Designing a minibinder against aminoglycoside-2''-adenylyltransferase

Target sequence: MSRKEVTTKEDIMTVIDILENAEITYWIDGGWGVDILAGKQTRDHRDIDINFDSRYTEKLLHILFEYGYEIDTDWKPVRMELYSEKYGYLDIHPFVLHEDGTAKQASLEGDWYQFDKDLFGSSVFEGRTIPCISVKGQKLFHSGYELRDKDRHDILILERMTE

Starting binder sequence: RRKLTLEEMREVYRIVEAAAKEAFKNGELLSRNSPAIKAARAKMRRLANANGGGDDDDDDDDDDYDFLEFLMKPAIFRQLQELQQ

Structure prediction before any mutation:
Amino acid sequence: MSRKEVTTKEDIMTVIDILENAEITYWIDGGWGVDILAGKQTRDHRDIDINFDSRYTEKLLHILFEYGYEIDTDWKPVRMELYSEKYGYLDIHPFVLHEDGTAKQASLEGDWYQFDKDLFGSSVFEGRTIPCISVKGQKLFHSGYELRDKDRHDILILERMTE
Amino acid sequence: RRKLTLEEMREVYRIVEAAAKEAFKNGELLSRNSPAIKAARAKMRRLANANGGGDDDDDDDDDDYDFLEFLMKPAIFRQLQELQQ
């Protein structure tokens, strides 16, 4: 049986429920993050991407294992890629959160990327306020490189939004 | 293809980071078709296929997901943060 290559709206709402029931601070990132900002699903997505409070890494992994997720790639502390036959691919990105709303993320070189607080936001999706990377953050993450078709799709959506 | 270790990805990343720095210096977009990015992608594929004798020269857009997300975006993000300093 080939792997599940599409995460559905139901799949991401399950992941969100896991995070919120566990009281883990998180933000939806990536392609699903753009659709959450848009307030509706605009395309198919292979992966769910989340940024989360690194203090809860073990708690989150324990819960995700109970949902049938297994570690597919372990690049701690930079990120971990998980897979579930039922829910598909999930990428988790540990962030060190600061009280002032800024954050930092481990880099590939062993130092830190710094994140200002205005890169973190929220939007209404499926009648719920869901924390996600802000429009400003998403536009920044699409900068500086030649875009693929799905990136061009996402940037068109983002360009219609006010920050 | 096997997954690269974090250290193997760091080796590839250094090529990508240098390419991003050069693109920023020249006011250019980082392109998947630039020689440095092609070299980085080829190195990544060789490391992932350490026992393979076959040469896969065909450009396969399906490989761009991990390469784009894991290497190019962070390299560009680093350059953008340096401009804000």
């Amino acid at each position: 049986m080939s792997r599940k290559e599409v995460t559905t709206k139901e799949d991401i709402m399950t992941v969100i429920d896991i995070l919120e029931n566990a009281e883990i601070t998180y933000w939806i990132d990536g392609g699903w993050g753009v659709d959450i900002l848009a307030g509706k699903q605009t395309r198919d997505h292979r992966d769910i991407d989340i940024n989360f409070d690194s203090r809860y890494t073990e708690k989150l992994l324990h819960i995700l294992f109970e949902y049938g997720y297994e570690i597919d790639t372990d690049w701690k502390p930079v990120r971990m890629e998980l897979y579930s036959e039922k829910y598909g691919y999930l990428d988790i990105h540990p962030f060190v959160l600061h009280e002032d709303g800024t954050a930092k993320q481990a880099s590939l070189e062993g130092d830190w990327y710094q994140f200002d607080k205005d890169l973190f936001g929220s939007s209404v999706f499926e009648g719920r306020t869901i924390p996600c990377i802000s429009v400003k953050g998403q536009k920044l993450f699409h900068s500086g490189y030649e875009l693929r078709d799905k990136d061009r799709h996402d940037i068109l959506i983002l360009e219609r939004m006010t920050e | 293809r096997r997954k690269l270790t974090l250290e193997e990805m760091r080796e590839v990343y250094r090529i990508v980071e240098a390419a991003a720095k050069e693109a920023f210096k020249n006011g250019e977009l980082l392109s998947r078709n630039s020689p440095a990015i092609k070299a980085a992608r080829a190195k990544m594929r060789r490391l992932a296929n350490a026992n393979g004798g076959g040469d896969d020269d065909d450009d396969d857009d399906d490989d761009d997901y991990d390469f784009l997300e894991f290497l190019m975006k962070p390299a560009i993000f680093r350059q953008l943060q340096e401009l804000q300093q």

All structures and binding outcomes here come from computation, not from experiment.

Trial 1. Q: Do aspartate in place of Leu4 and asparagine in place of Tyr65 impair the binder's predicted binding? A: No, it is left about the same, and the starting sequence remains the working design. Binder position 4, in the opening loop, loses its backbone hydrogen bond to target Trp75. In helix 3, Asn65 gives up tyrosine's packing on target Asp47 but keeps the hydrogen bond and adds one to target Arg148. Loss and gain may cancel.

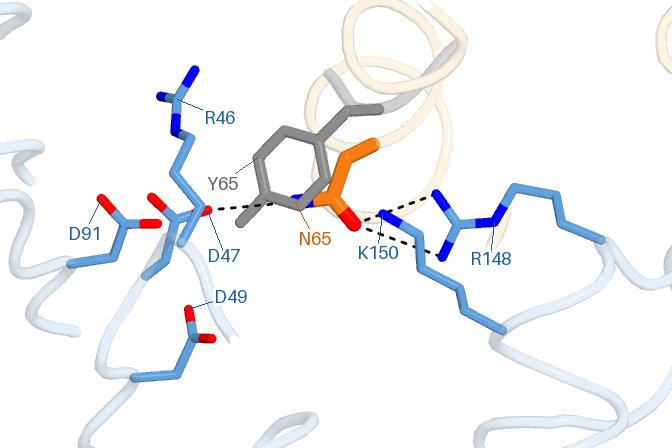
Asparagine in place of binder Tyr65, with the old side chain gray, the new one orange and target residues, including Asp47 and Arg148, blue. These views use one predicted model apiece and draw its polar contacts as dashes; the text counts only contacts that most of the models share.

Trial 2. Q: With glutamine in place of Leu4 and tyrosine in place of Asp61, is the binder expected to bind more or less avidly? A: Less avidly, so both are dropped. Gln4 only grazes target Trp75, without the backbone hydrogen bond, and position 61 in helix 3 makes no lasting contact before or after. Trial 1 lost the same bond without penalty, so the contacts do not fully explain this result.

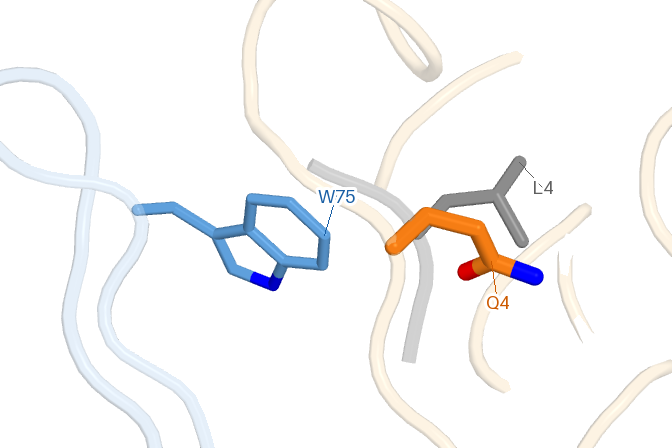
Glutamine in place of binder Leu4, beside target Trp75.

Trial 3. Q: Should tyrosine in place of Arg14 and asparagine in place of Ile76 give worse predicted binding than the working design? A: Yes, worse, and neither is kept. Tyr14 in helix 1 cannot reproduce arginine's salt bridge to target Glu109, and binder Arg78 switches from target Asp111 to Glu109. Asn76 in helix 3 still lies against target Gly144 and Tyr145, but puts a polar amide where a hydrocarbon was. Either mutation could be responsible.

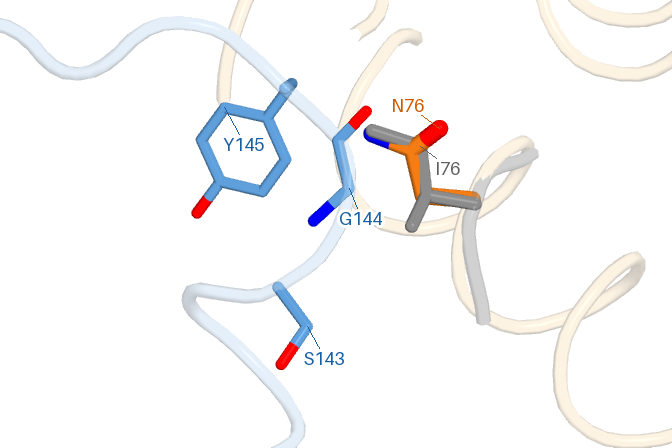
Asparagine in place of binder Ile76, near target Ser143, Gly144 and Tyr145.

Trial 4. Q: How does the variant with glutamine in place of Met9 and asparagine in place of Ser31 rank in predicted binding? A: Far below the working design, and it is discarded. Gln9 in helix 1 still packs on target Trp75, but binder Leu4 and Leu6 lose their hold on that residue. In a loop, Asn31 touches target Glu146 without serine's hydrogen bond. A polar side chain may unsettle the greasy cluster around Trp75, though the mutations are not tested separately.

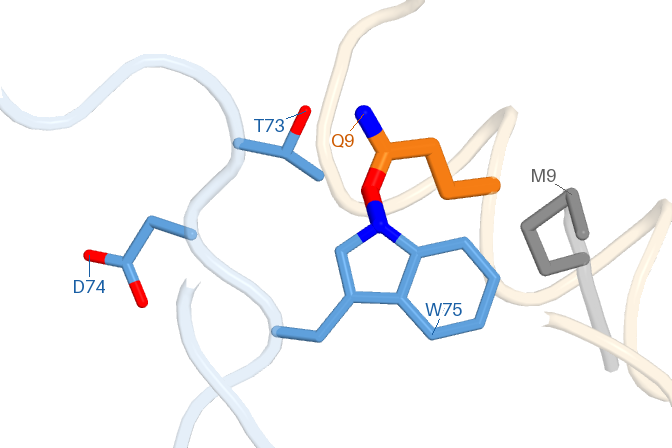
Glutamine in place of binder Met9, near target Thr73, Asp74 and Trp75.

Trial 5. Q: Is binding predicted to suffer with alanine in place of both Leu4 and Leu29? A: Yes, it is impaired, so the working design stands. Ala4 preserves the backbone hydrogen bond to target Trp75. Ala29, in a loop, still meets target Tyr145 but no longer reaches Gly144. Reduced nonpolar coverage of this target loop is a plausible cause, although position 4 may contribute.

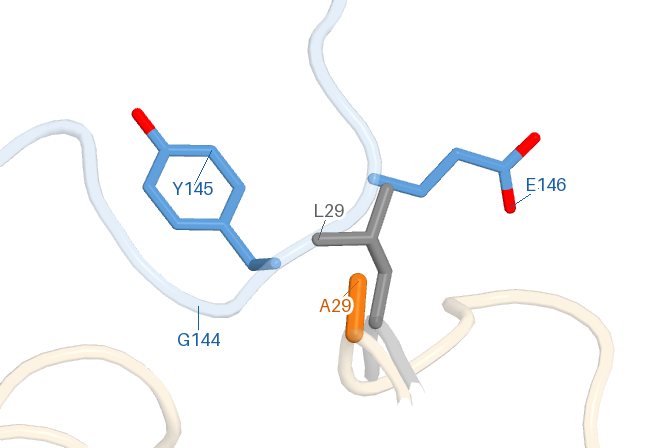
Alanine in place of binder Leu29, near target Gly144, Tyr145 and Glu146.

Trial 6. Q: With lysine in place of Pro74, is modelled binding more or less avid? A: More avid, and this becomes the working design. Proline in helix 3 only packed on target Tyr113. Lys74 keeps that packing, adds a backbone hydrogen bond to Tyr113, lies against target Leu108 and hydrogen bonds to target Gln105. Binder Tyr13 loses its own bond to Tyr113. Lysine's reach probably helps, as may restoring the backbone NH that proline lacks.

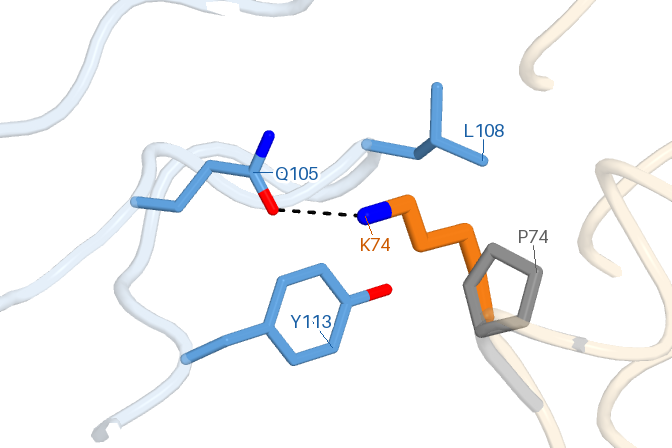
Lysine in place of binder Pro74, with target Gln105, Leu108 and Tyr113.

Trial 7. Q: Should a variant with alanine in place of Ile76 and isoleucine in place of Leu80 be expected to bind worse than the working design? A: No, it is predicted to bind better, and both mutations carry forward. In the working design, Ile76 touches only target Gly144, whereas Ala76 meets Tyr145 too. Ile80, a turn further along helix 3, keeps the packing on target Leu140 and adds Ser143. A small nonpolar residue at 76 may let the helix sit closer, which would also fit asparagine's result in trial 3, but the credit belongs to the pair.

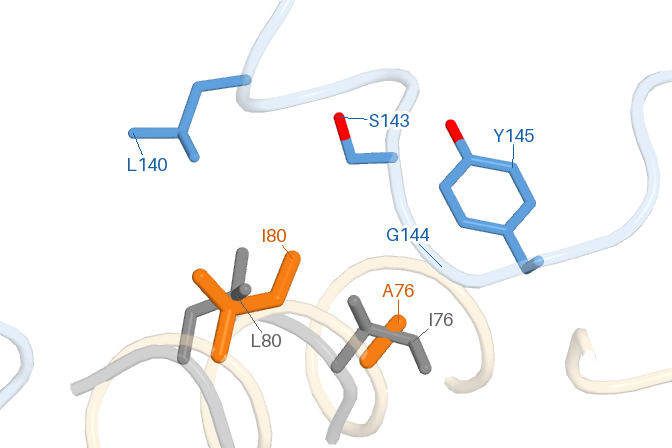
Alanine in place of binder Ile76 and isoleucine in place of Leu80, with target Leu140, Ser143, Gly144 and Tyr145.

Trial 8. Q: Where does predicted binding rank with valine in place of Phe24 and lysine in place of Glu69? A: Level with the working design, which is retained. Lys69 in helix 3 turns a like-charge encounter with target Asp151 into a salt bridge. However, Val24 in helix 1 loses phenylalanine's packing on target Gly144, and the salt bridge from binder Arg14 to target Glu109 disappears. These effects may offset one another.

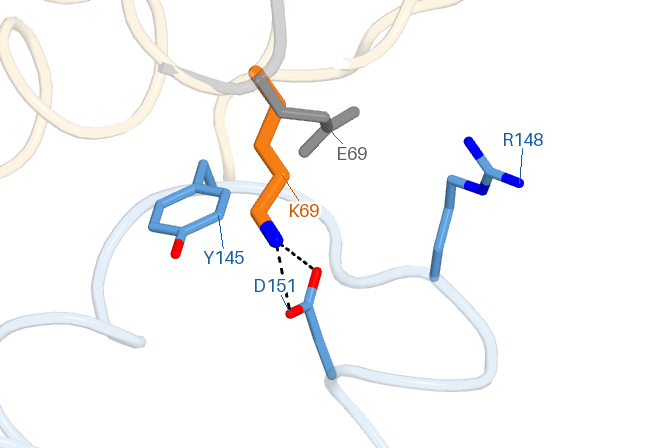
Lysine in place of binder Glu69, with target Tyr145, Arg148 and Asp151.

Trial 9. Q: Does glutamate in place of Leu30 impair predicted binding? A: Yes, severely, and it is rejected. Leu30, in a binder loop, packs on target Tyr145 while its backbone hydrogen bonds to the backbones of target Gly144 and Glu146. Glu30 merely brushes Gly144, and neighbouring Ser31 loses its bond to Glu146. The leucine probably holds the two loops together, a job ill suited to a carboxylate beside the acidic Glu146.

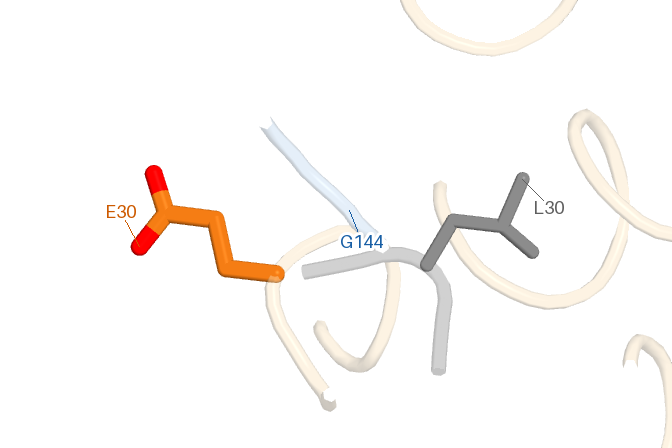
Glutamate in place of binder Leu30, near target Gly144, with the old binder laid onto the new pose.

Trial 10. Q: After glutamate is put in place of Asp62, is the binder predicted to bind more or less avidly? A: Apparently neither, so Asp62 stays. This helix 3 position has no persistent target contact with either residue, and the mutation preserves the charge, so little effect is to be expected.

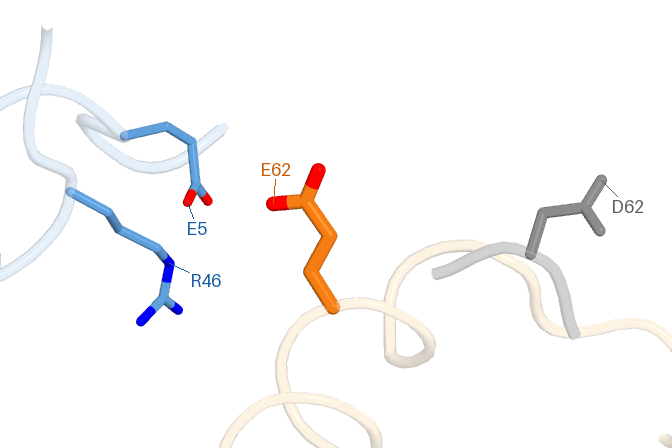
Glutamate in place of binder Asp62, with target Glu5 and Arg46 and the old binder laid onto the new pose.

Trial 11. Q: Should asparagine in place of Phe67 and leucine in place of Phe77 make predicted binding worse? A: No, it improves, and both helix 3 mutations join the working design. Asn67 still packs on target Trp75. Leu77 keeps target Tyr113, Phe115 and Leu140 but lets go of Phe141. Elsewhere, binder Phe70 reaches target Val78, Met72 meets target Tyr145 and Glu69 forms a salt bridge with target Arg148, while Ser31 loses its bond to target Glu146. Shedding bulky rings may let the helix settle better, though neither mutation is isolated.

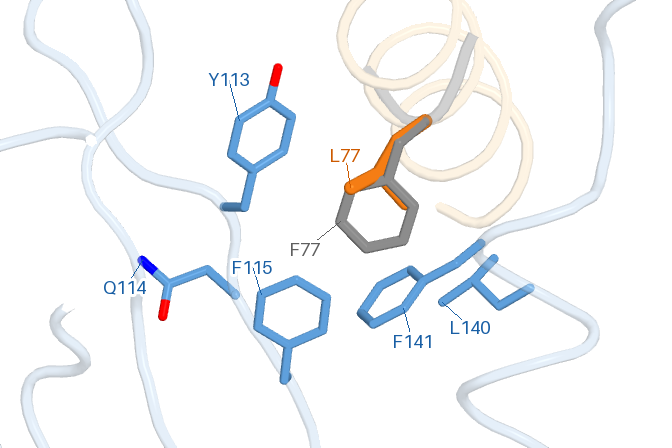
Leucine in place of binder Phe77, with target Tyr113, Phe115, Leu140 and Phe141.

Trial 12. Q: How does a variant with threonine in place of Glu69 and arginine in place of Lys73 rank in modelled binding? A: Level with the working design, so neither is adopted. Thr69 gives up packing on target Tyr145 and the salt bridge to target Arg148, but escapes the like charge of target Asp151. Arg73, also in helix 3, keeps Tyr145 and adds target Phe141, yet approaches the positive target Arg79. Each position seems to trade a benefit for a cost.

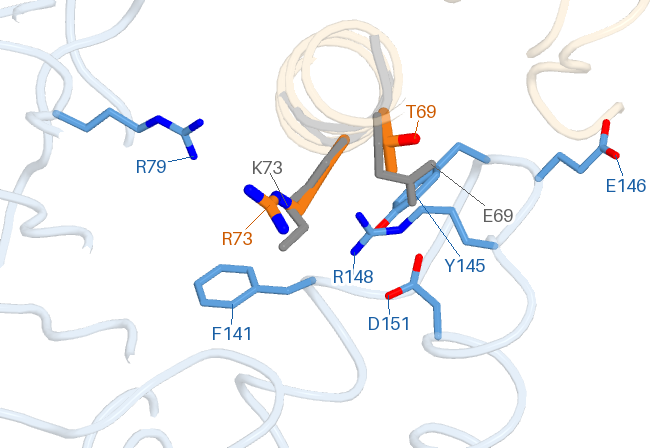
Threonine in place of binder Glu69 and arginine in place of Lys73, with target Arg79, Phe141, Tyr145, Arg148 and Asp151.

Trial 13. Q: Do leucine in place of Tyr65 and arginine in place of Lys73 impair computed binding? A: No, it is essentially unchanged, and so is the working design. Position 65 now only skims target Arg148, as tyrosine or as leucine. Arg73 adds packing on target Phe141 and a hydrogen bond to target Tyr145, but these bring no evident advantage.

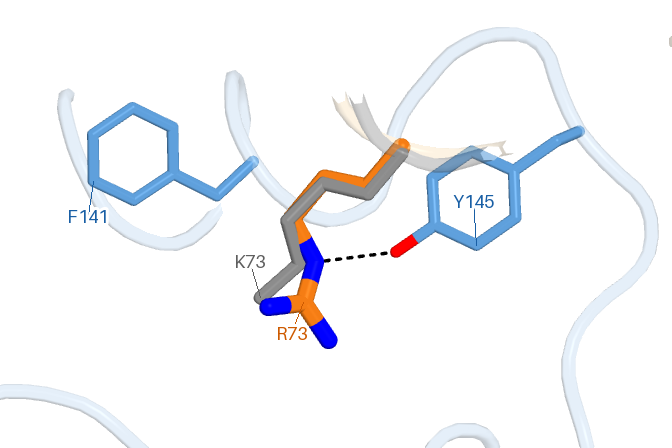
Arginine in place of binder Lys73, with target Phe141 and Tyr145.

Trial 14. Q: With only leucine in place of Tyr65, is predicted binding more or less avid? A: Neither, it seems, and Tyr65 stays. Contact with target Arg148 remains marginal, and binder Ser31 regains its bond to target Glu146 without apparent benefit. This suggests that both mutations in trial 13 are close to neutral individually.

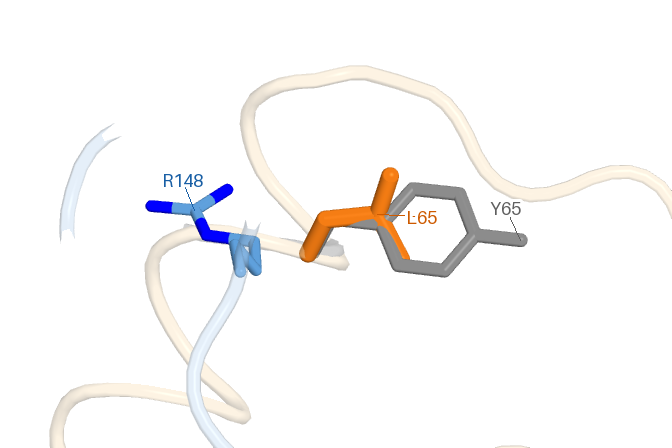
Leucine in place of binder Tyr65, near target Arg148.

Trial 15. Q: Should lysine in place of Asp59 be expected to weaken binding relative to the working design? A: No, the prediction is about the same, and Asp59 is retained. Neither residue makes lasting target contact from this part of helix 3, which probably explains why even a charge reversal is tolerated.

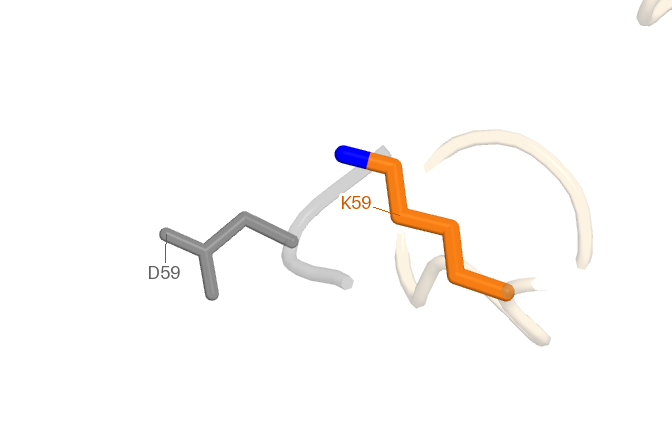
Lysine in place of binder Asp59, with the old binder laid onto the new pose and no target residue close enough to draw.

The best design overall is the one from trial 11, carrying Asn67, Lys74, Ala76, Leu77 and Ile80. It is predicted to bind far better than the starting design, with a confidently modelled interface.

Final binder sequence: RRKLTLEEMREVYRIVEAAAKEAFKNGELLSRNSPAIKAARAKMRRLANANGGGDDDDDDDDDDYDNLEFLMKKAALRQIQELQQ

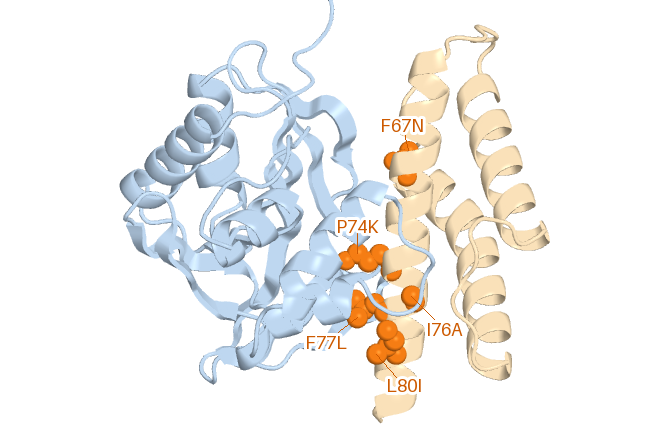
The final complex, with the target pale blue, the binder pale orange and side chains that differ from the start as orange spheres.

What does this target want from a binder? The predictions favor nonpolar cover for its Gly144 and Tyr145, from binder Leu29 and especially Leu30, whose backbone pairs with the target loop. They also favor retaining binder Leu6, Met9 and Phe70 around target Trp75. Along helix 3, they favor lysine at 74, reaching target Gln105 and Tyr113, and, on the evidence of paired mutations, a small nonpolar residue at 76 and aliphatic ones at 77 and 80 against target Leu140 and its neighbours. Binder Arg14 and Arg78 supply positive partners for target Glu109 and Asp111.

The predictions argue most directly against glutamate at binder position 30 and proline at 74. Less certainly, they disfavor polar residues at 9 and 76, shortening Leu29 and removing the charge at 14. The substitutions tried at 59, 62, 65, 69 and 73 leave predicted binding about the same, even where they add contacts.